# Side-chain changes in a minibinder against a reverse transcriptase

The target was a reverse transcriptase from Petrolisthes manimaculis, possibly a single domain of it.

Target sequence: MVPDATLQSFSGWVRAGTRLMSGGEFVSTIKLRGNVLGTRSHEARGRPERLVLCRHGCQRPETPGHIQQSCPVTHGWRVQRHDKIVTTVCKHLGDRGWEVLREPNIPTPNGLRKPDIVLWNSVQSFVIDVQVCADMRVATPNDAHKRKRDYYNTPIIRQWVNEQSGKPPVISSIVMNWQCAWAQASYNTFKALGGTDEVSKLITVRMLEDSVRMYRMFCGAGALRNVH

Starting binder sequence: SSEDPIVELKKLAPDNIDAKLIFLFIETRELEYKITGDLDSLRELVEILEEEVKELEKKGDEESKKIAEIVKKIIEEFKEFIASQ

The predicted pose of the binder on its target:
């Protein structure tokens, strides 16, 4: 798998590390969690005649990507992972003076649309959707960012937000893959809204933590308590 | 035996996945506390670490027991800090 090269070159905080972990150790932890977690596909190496399917009966190969992004068993945990990102963003930006609507229901002729975040201040308004995506050829963070923008960039949604805020919105997103790579445009959006490097680091490490917990729960090797 | 237990844990992390995971939990919650000032971040950390100790003791091998004892010391330090606030 080839990571989004823009995100690799932009992840300067990963190279600098944290107080307790060097940048090299942090990158190793991410790779260890993303690429070498015990899965049936890894364990079947050397047995080409066996079909390596998800242990929960999904009829899909049991790979790290399947576990982290598509297995029905992990769906609820993936929703919680996503919701924690939204919560952190909403709290941080609200503390910095933005008016924030979380998951407003926007009526359209095609049904309700529910972006994760609508926010505004005295100068600007935004529609922001959040996604943890797979980092595959067709689902890179940059591709997911564009798809989210296109989905919400409609006259009806822009009009609705303008009626709430008094300002036409910028449509954007906060997108990262399950291996902690942010889309460049998403990082730029977060910083433009008043996000800090420390909060972006917190979002990233919480997402990594949730992905590791998800793997452990999938395997039944040990239960982490659900703490919110 | 009077060494900072976080330093003890850091020495084990390069070679032990459980130590690396525990280190990640500690850094995440300390970073959140630094940013927000919210003691609930540290209370959540204590709950998480207590669960990890139980899992390590369940494994039962010598290295897992050693890590569990280090983490118990870390838990007590966080509990004392929380109580002093």
């Amino acid at each position: 798998m080839v990571p989004d090269a823009t995100l690799q070159s932009f992840s300067g905080w990963v190279r600098a590390g944290t107080r307790l972990m060097s940048g090299g150790e942090f990158v190793s932890t991410i790779k260890l969690r993303g690429n070498v977690l015990g899965t049936r596909s890894h364990e079947a190496r050397g047995r080409p005649e066996r079909l390596v399917l998800c242990r929960h009966g999904c009829q899909r190969p049991e790979t790290p990507g399947h576990i982290q992004q598509s297995c029905p068993v992990t769906h609820g945990w993936r929703v919680q992972r996503h919701d924690k990102i939204v919560t952190t963003v909403c709290k941080h930006l609200g503390d910095r003076g933005w008016e924030v609507l979380r998951e407003p229901n926007i009526p359209t002729p095609n049904g309700l649309r529910k972006p994760d975040i609508v926010l505004w201040n005295s100068v600007q308004s935004f529609v922001i959707d959040v996604q943890v995506c797979a980092d595959m050829r067709v689902a890179t963070p940059n591709d997911a960012h564009k798809r989210k923008r296109d989905y919400y960039n409609t006259p009806i949604i822009r009009q609705w937000v303008n009626e709430q805020s008094g300002k036409p919105p910028v449509i954007s997103s906060i997108v990262m893959n399950w291996q902690c790579a942010w889309a460049q445009a998403s990082y730029n959006t977060f910083k433009a809204l008043g996000g800090t490097d420390e909060v972006s680091k917190l979002i990233t490490v919480r997402m990594l933590e949730d992905s590791v917990r998800m793997y452990r729960m999938f395997c039944g090797a040990g239960a982490l308590r659900n703490v919110h | 035996s009077s060494e900072d237990p976080i330093v003890e844990l850091k020495k084990l992390a390069p070679d032990n996945i459980d130590a690396k995971l525990i280190f990640l939990f500690i850094e995440t919650r300390e970073l959140e506390y630094k940013i927000t000032g919210d003691l609930d971040s540290l209370r959540e950390l204590v709950e998480i670490l207590e669960e990890e100790v139980k899992e390590l003791e369940k494994k039962g091998d010598e290295e897992s027991k050693k890590i569990a004892e280090i983490v118990k010391k870390i838990i007590e330090e966080f509990k004392e800090f929380i109580a002093s606030q």

All structures and binding effects were model predictions, and experiments might show otherwise.

(1) The sequence containing alanine in place of Leu21, asparagine in place of Thr28 and tyrosine in place of Phe81 was predicted to bind more loosely than the starting design, which remained the baseline. On binder helix 2, Leu21 had rested against target Val212 and Arg216, and Thr28 against target Val205 and Arg206. Phe81, on helix 4, had made no consistent contact. The candidate could not be placed reliably, so lost nonpolar packing was only a possible cause.

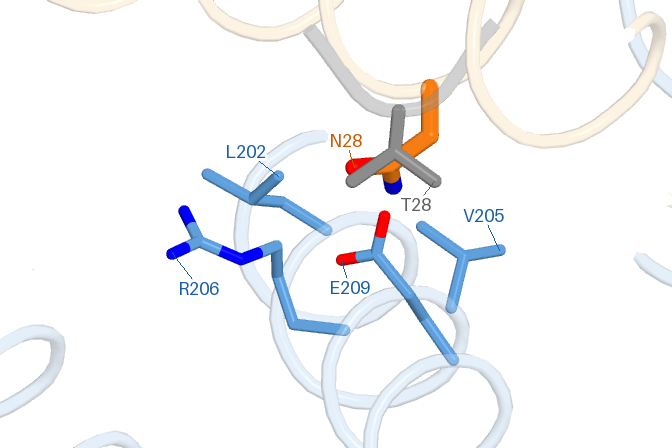
Asparagine (orange) in place of Thr28 (gray), overlaid on the earlier pose, with target Val205, Arg206 and Glu209 in blue. In every panel, a dashed line is a polar contact in that particular model; the text counts only contacts that most of the models share.

(2) Introducing only asparagine in place of Thr28 decreased the binder's predicted affinity, and the baseline was retained. No dependable binding mode emerged. Threonine's branched side chain may have suited target Val205 and Arg206 better than a more polar amide in the starting arrangement.

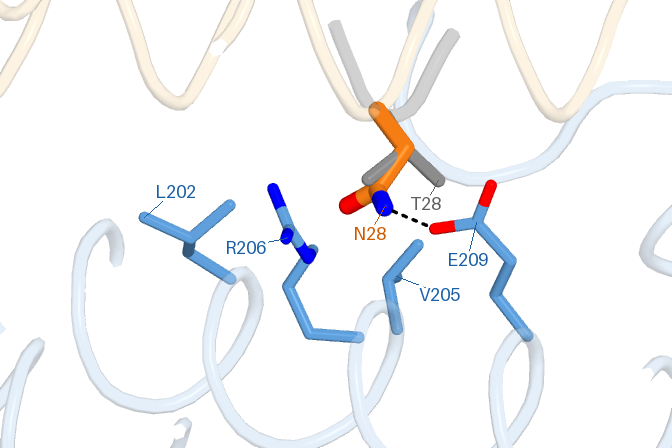
Asparagine in place of Thr28, with target Leu202, Val205, Arg206 and Glu209.

(3) For asparagine in place of Glu44, the prediction was much better binding, and this candidate became the baseline. This helix 3 position only grazed the target, at Arg206 before and His228 afterwards, but the binder shifted. Its Ile17 left target Arg33 for Val212 and Arg216, its Leu21 reached target Arg213, and its Thr28 lost target Val205. Binder Arg29 also moved away from the like charge of target Arg206. The benefit plausibly came from this repositioning.

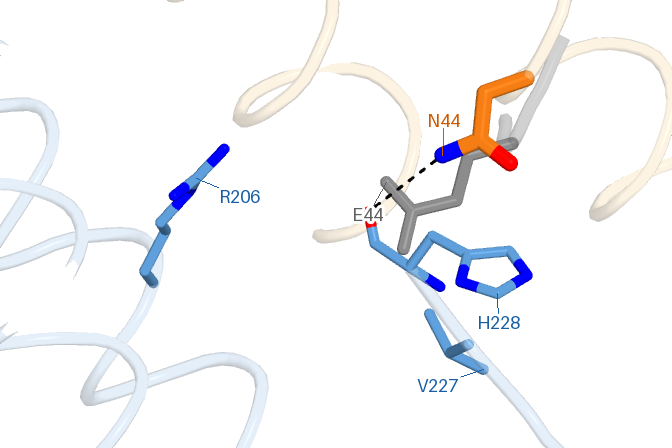
Asparagine in place of Glu44, with target Arg206, Val227 and His228.

(4) The sequence containing asparagine in place of Thr28, now alongside Asn44, was predicted to bind far more loosely and was discarded. Thr28 had lain against target Arg206 and hydrogen-bonded to target Glu209. The asparagine instead bonded to target Ser211, with the binder in a different pose, suggesting that the baseline arrangement was sensitive to this position.

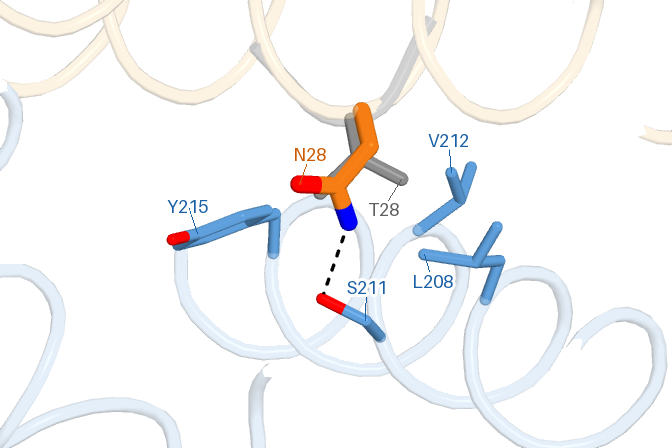
Asparagine in place of Thr28, with the earlier binder overlaid on the new pose near target Leu208, Ser211, Val212 and Tyr215.

(5) Introducing glutamine in place of Glu77 greatly decreased the computed affinity, so the baseline stood. Glu77, on binder helix 4, had no persistent partner on the target, and the candidate's placement was uncertain. The contacts did not explain the loss.

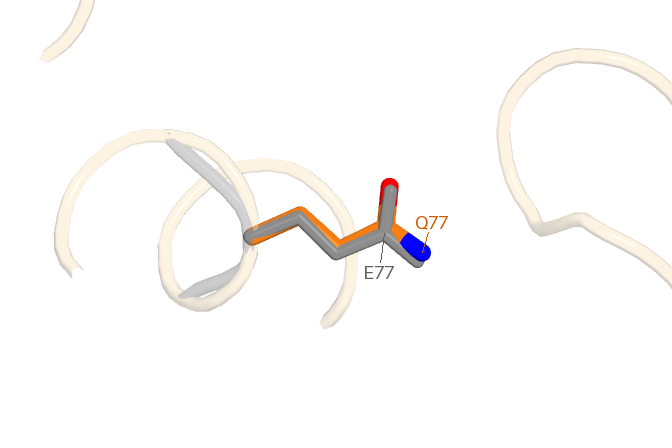
Glutamine in place of Glu77, overlaid on the earlier pose, with no target residue near enough to draw.

(6) For methionine in place of Lys10, glutamate in place of Leu21 and isoleucine in place of Glu30, the prediction was much worse binding, and none was kept. Lys10, on binder helix 1, had touched target Leu20 and hydrogen-bonded to its backbone. Binder Leu21 had sat among target Glu209, Val212, Arg213 and Arg216, while binder Glu30 had formed a salt bridge with target Arg19. Each change altered the chemistry behind these contacts, but no reliable pose resulted and their effects could not be separated.

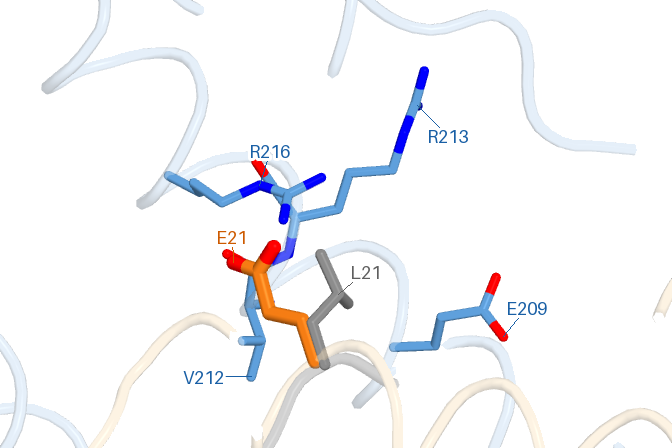
Glutamate in place of Leu21, overlaid on the earlier pose beside target Glu209, Val212, Arg213 and Arg216.

(7) The sequence containing methionine in place of Lys10, glutamate in place of Leu21 and valine in place of Thr28 was modelled as binding far more loosely and was set aside. Met10 met target Met21 but lacked lysine's backbone hydrogen bond. Glu21 formed salt bridges with target Arg213 and Arg216 but lost Val212, and Val28 touched target Val205, Arg206 and Glu209 without threonine's hydrogen bond. As the binder shifted, its Glu27 lost target Thr18 and Val205, and its Arg29 and Lys59 approached target Arg206 and Arg216, respectively. Lost contacts and repulsion may have outweighed the new salt bridges.

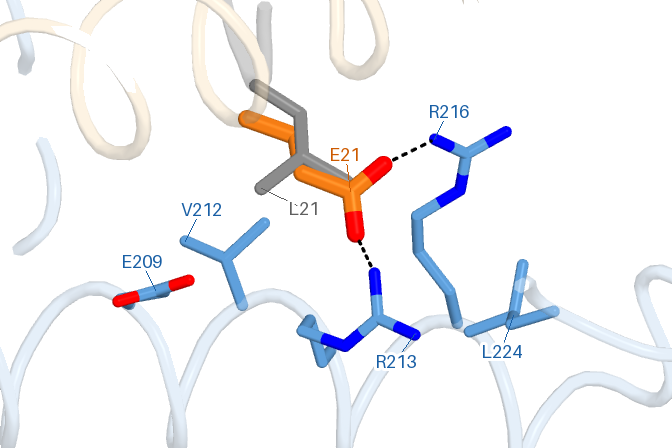
Glutamate in place of Leu21, with target Glu209, Val212, Arg213 and Arg216.

(8) Introducing lysine in place of Phe25 left predicted affinity about the same, and the change was not adopted. The ring, on binder helix 2, had contacted target Glu209, Arg213 and Val227. Lysine kept only Glu209, adding a salt bridge to it, while binder Glu52 lost its bridge to target Arg225. The new charge pair seemed roughly to offset the losses.

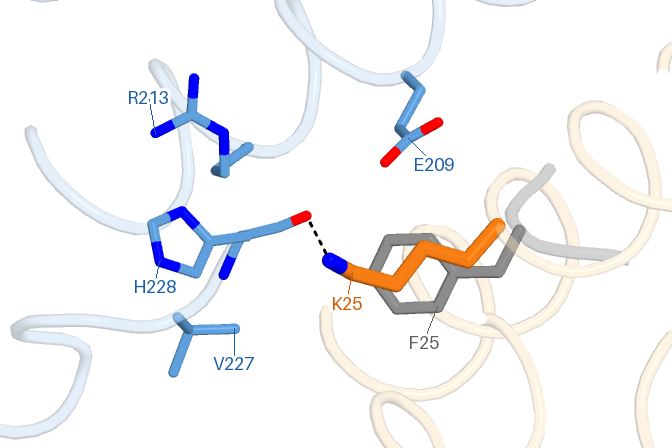
Lysine in place of Phe25, with target Glu209, Arg213 and Val227.

(9) For alanine in place of Ser41, much worse binding was predicted, leaving the baseline unaltered. This serine on binder helix 3 had no lasting contact with the target, and the candidate had no well-defined pose. The interface offered no explanation.

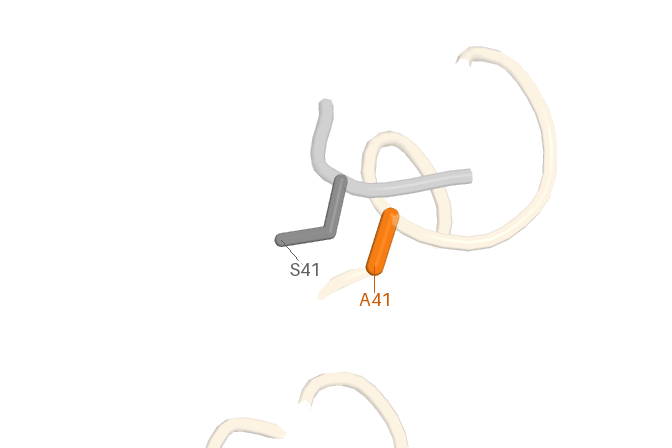
Alanine in place of Ser41, with no target residue near enough to draw.

(10) The sequence containing phenylalanine in place of Ile17, glutamate in place of Leu21 and asparagine in place of Glu52 was predicted to bind more loosely and was dropped. Phe17, on binder helix 2, exchanged target Leu37 for Tyr215. Glu21 paired with target Arg213 and Arg216 and hydrogen-bonded to the backbone of target Leu224. On helix 3, Asn52 bonded to the backbone of target Arg225 but gave up glutamate's salt bridges to Arg216 and Arg225. Binder Asp18, Ile22 and Phe25 also gained contact with target Leu224, yet these additions apparently did not repay what was lost.

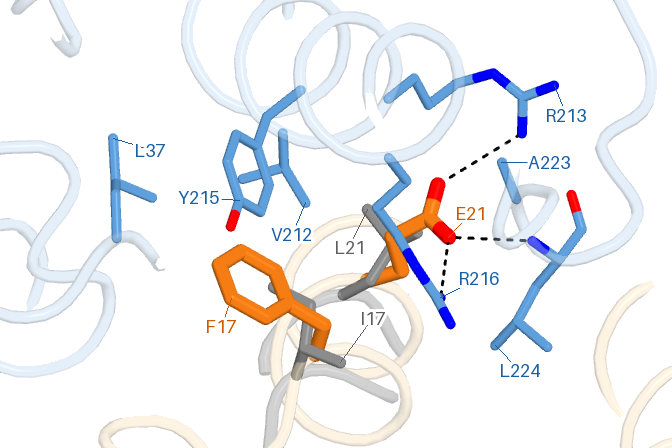
Glutamate in place of Leu21 and phenylalanine in place of Ile17, with target Leu37, Arg213, Tyr215, Arg216 and Leu224.

(11) Introducing tyrosine in place of Phe23 left computed affinity essentially unchanged, and phenylalanine stayed. This helix 2 ring traded target Leu20 and Met21 for Phe26, while binder Ile48 lost target Val227. Either aromatic side chain appeared acceptable here.

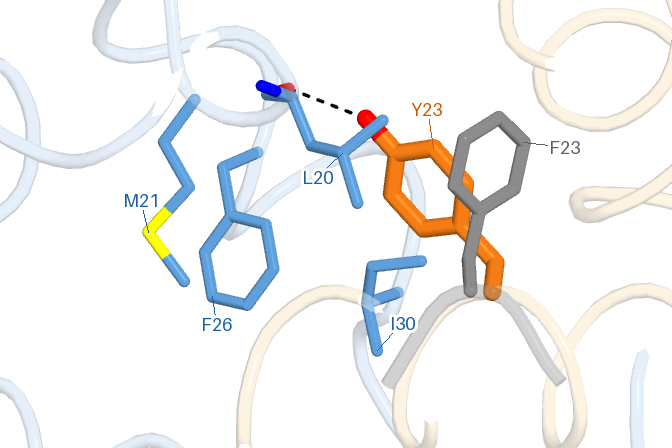
Tyrosine in place of Phe23, with target Leu20, Met21 and Phe26.

(12) For phenylalanine in place of Leu21, aspartate in place of Arg29 and lysine in place of Glu32, the prediction was much worse binding, and the baseline held. On binder helix 2, Arg29 had paired with target Glu209, and Glu32 with target Arg206. Reversing both charges could have turned attraction into repulsion, and a rigid ring might have crowded leucine's site beside target Val212. Without a trustworthy pose or separate changes, neither idea could be confirmed.

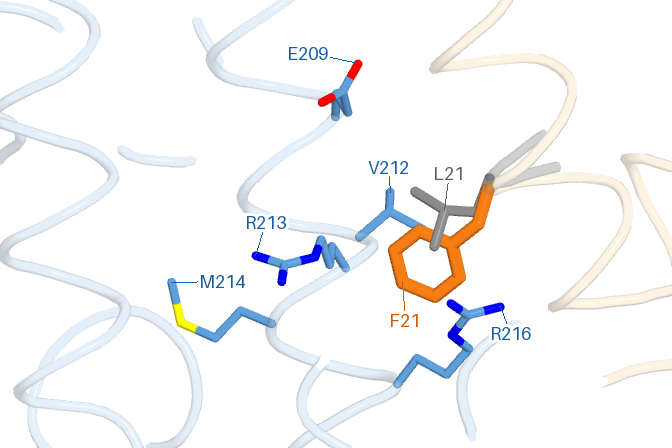
Phenylalanine in place of Leu21, overlaid on the earlier pose beside target Glu209, Val212, Arg213 and Arg216.

(13) The sequence containing leucine in place of Lys20, lysine in place of Phe25 and glutamate in place of Asn44 was predicted to bind about as tightly as the baseline and was not carried forward. Binder Leu20, on helix 2, settled against target Val212, which lysine had only brushed. Lys25 touched target Glu209 but lay near the like-charged Arg216, and Glu44 had no regular partner. Binder Ile48 and Glu52 lost their respective links to target Val227 and Arg225. Undoing the earlier change at position 44 thus carried no evident net cost, perhaps because the others compensated.

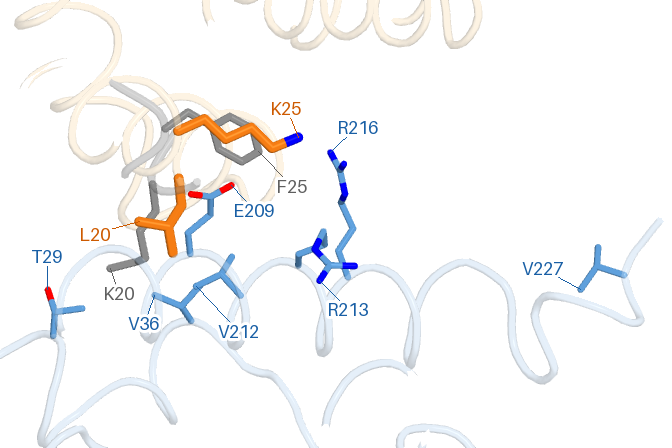
Lysine in place of Phe25 and leucine in place of Lys20, with target Glu209, Val212 and Arg216.

(14) Introducing tyrosine in place of Asp15, asparagine in place of Thr28 and threonine in place of Glu30 increased predicted affinity, and all three entered the baseline. In a shifted pose, Asn28 lay against target Val205 and hydrogen-bonded to both Arg206 and Glu209, whereas threonine had bonded only to Glu209. Thr30 gave up the salt bridge to target Arg19 and merely skimmed Trp13 and Val14. Binder position 15, in a loop, made no stable contact in either form. Binder Glu27 lost target Thr18, Ile48 lost target Val227, and Arg29 neared target Arg213. Since asparagine alone had lowered predicted affinity, its companions may have allowed a pose that suited the amide, although no single change could be credited.

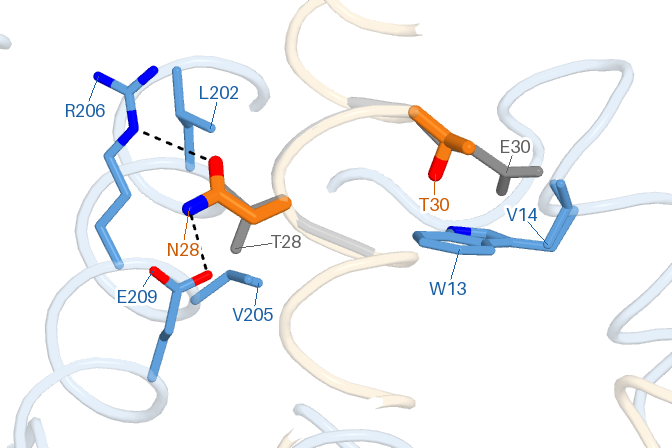
Asparagine in place of Thr28 and threonine in place of Glu30, with the earlier binder overlaid on the new pose near target Trp13, Val14, Val205, Arg206 and Glu209.

(15) For alanine in place of Leu24, lysine in place of Phe25 and valine in place of Asn28, much worse binding was expected from the model, and the changes were rejected. Leu24, on binder helix 2, had nestled against target Leu208, Glu209 and Val212, with Phe25 also touching Glu209. The candidate's position was unresolved, but alanine would cover less of that surface, and valine could not supply asparagine's hydrogen bonds.

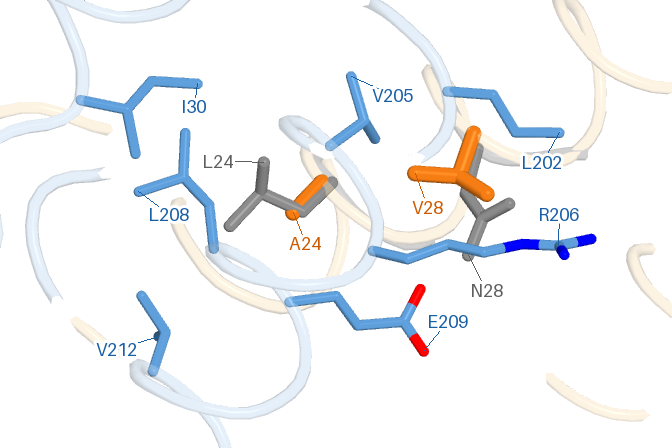
Valine in place of Asn28 and alanine in place of Leu24, overlaid on the earlier pose beside target Arg206, Leu208, Glu209 and Val212.

The best design overall was candidate 14, predicted to bind far better than the start. It carried tyrosine in place of Asp15, asparagine in place of Thr28, threonine in place of Glu30 and asparagine in place of Glu44.

Final binder sequence: SSEDPIVELKKLAPYNIDAKLIFLFIENRTLEYKITGDLDSLRNLVEILEEEVKELEKKGDEESKKIAEIVKKIIEEFKEFIASQ

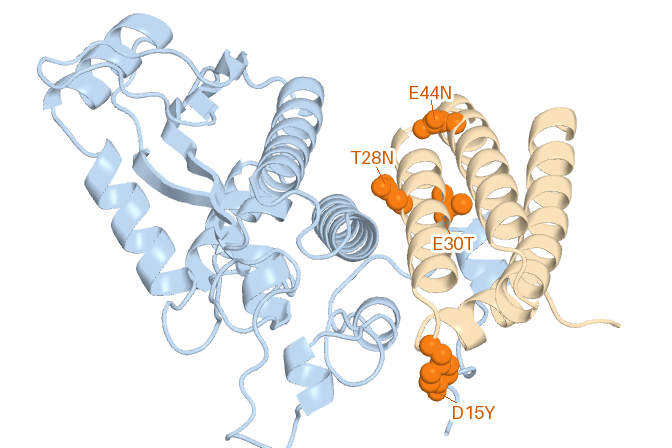
The final complex, with the target in pale blue, the binder in pale orange and the side chains that differed from the start as orange spheres.

The predictions favored a binder that laid helix 2 along the target's helical stretch from Glu198 to Arg216. Aliphatic side chains supplied much of the packing, with binder Ile17, Leu21 and Leu24 around target Val212, and binder Leu31 and Ile35 at target Leu202, although none was varied alone. Complementary charges accompanied them: binder Asp18 and Glu52 faced target Arg216, binder Arg29 faced target Glu209, and binder Glu32 faced target Arg206. Binder position 28 favored a small hydrogen-bonding side chain, with asparagine preferred only alongside Tyr15 and Thr30. Position 23 accepted phenylalanine or tyrosine, and position 25 phenylalanine or lysine.

The predictions disfavored combinations that replaced binder Leu21, shortened Leu24, put valine at position 28 or reversed the charges at positions 29 and 32. Beyond the main contacts, they favored asparagine at binder position 44 and the retention of Ser41 and Glu77, so a residue with little contact could not be assumed safe to change.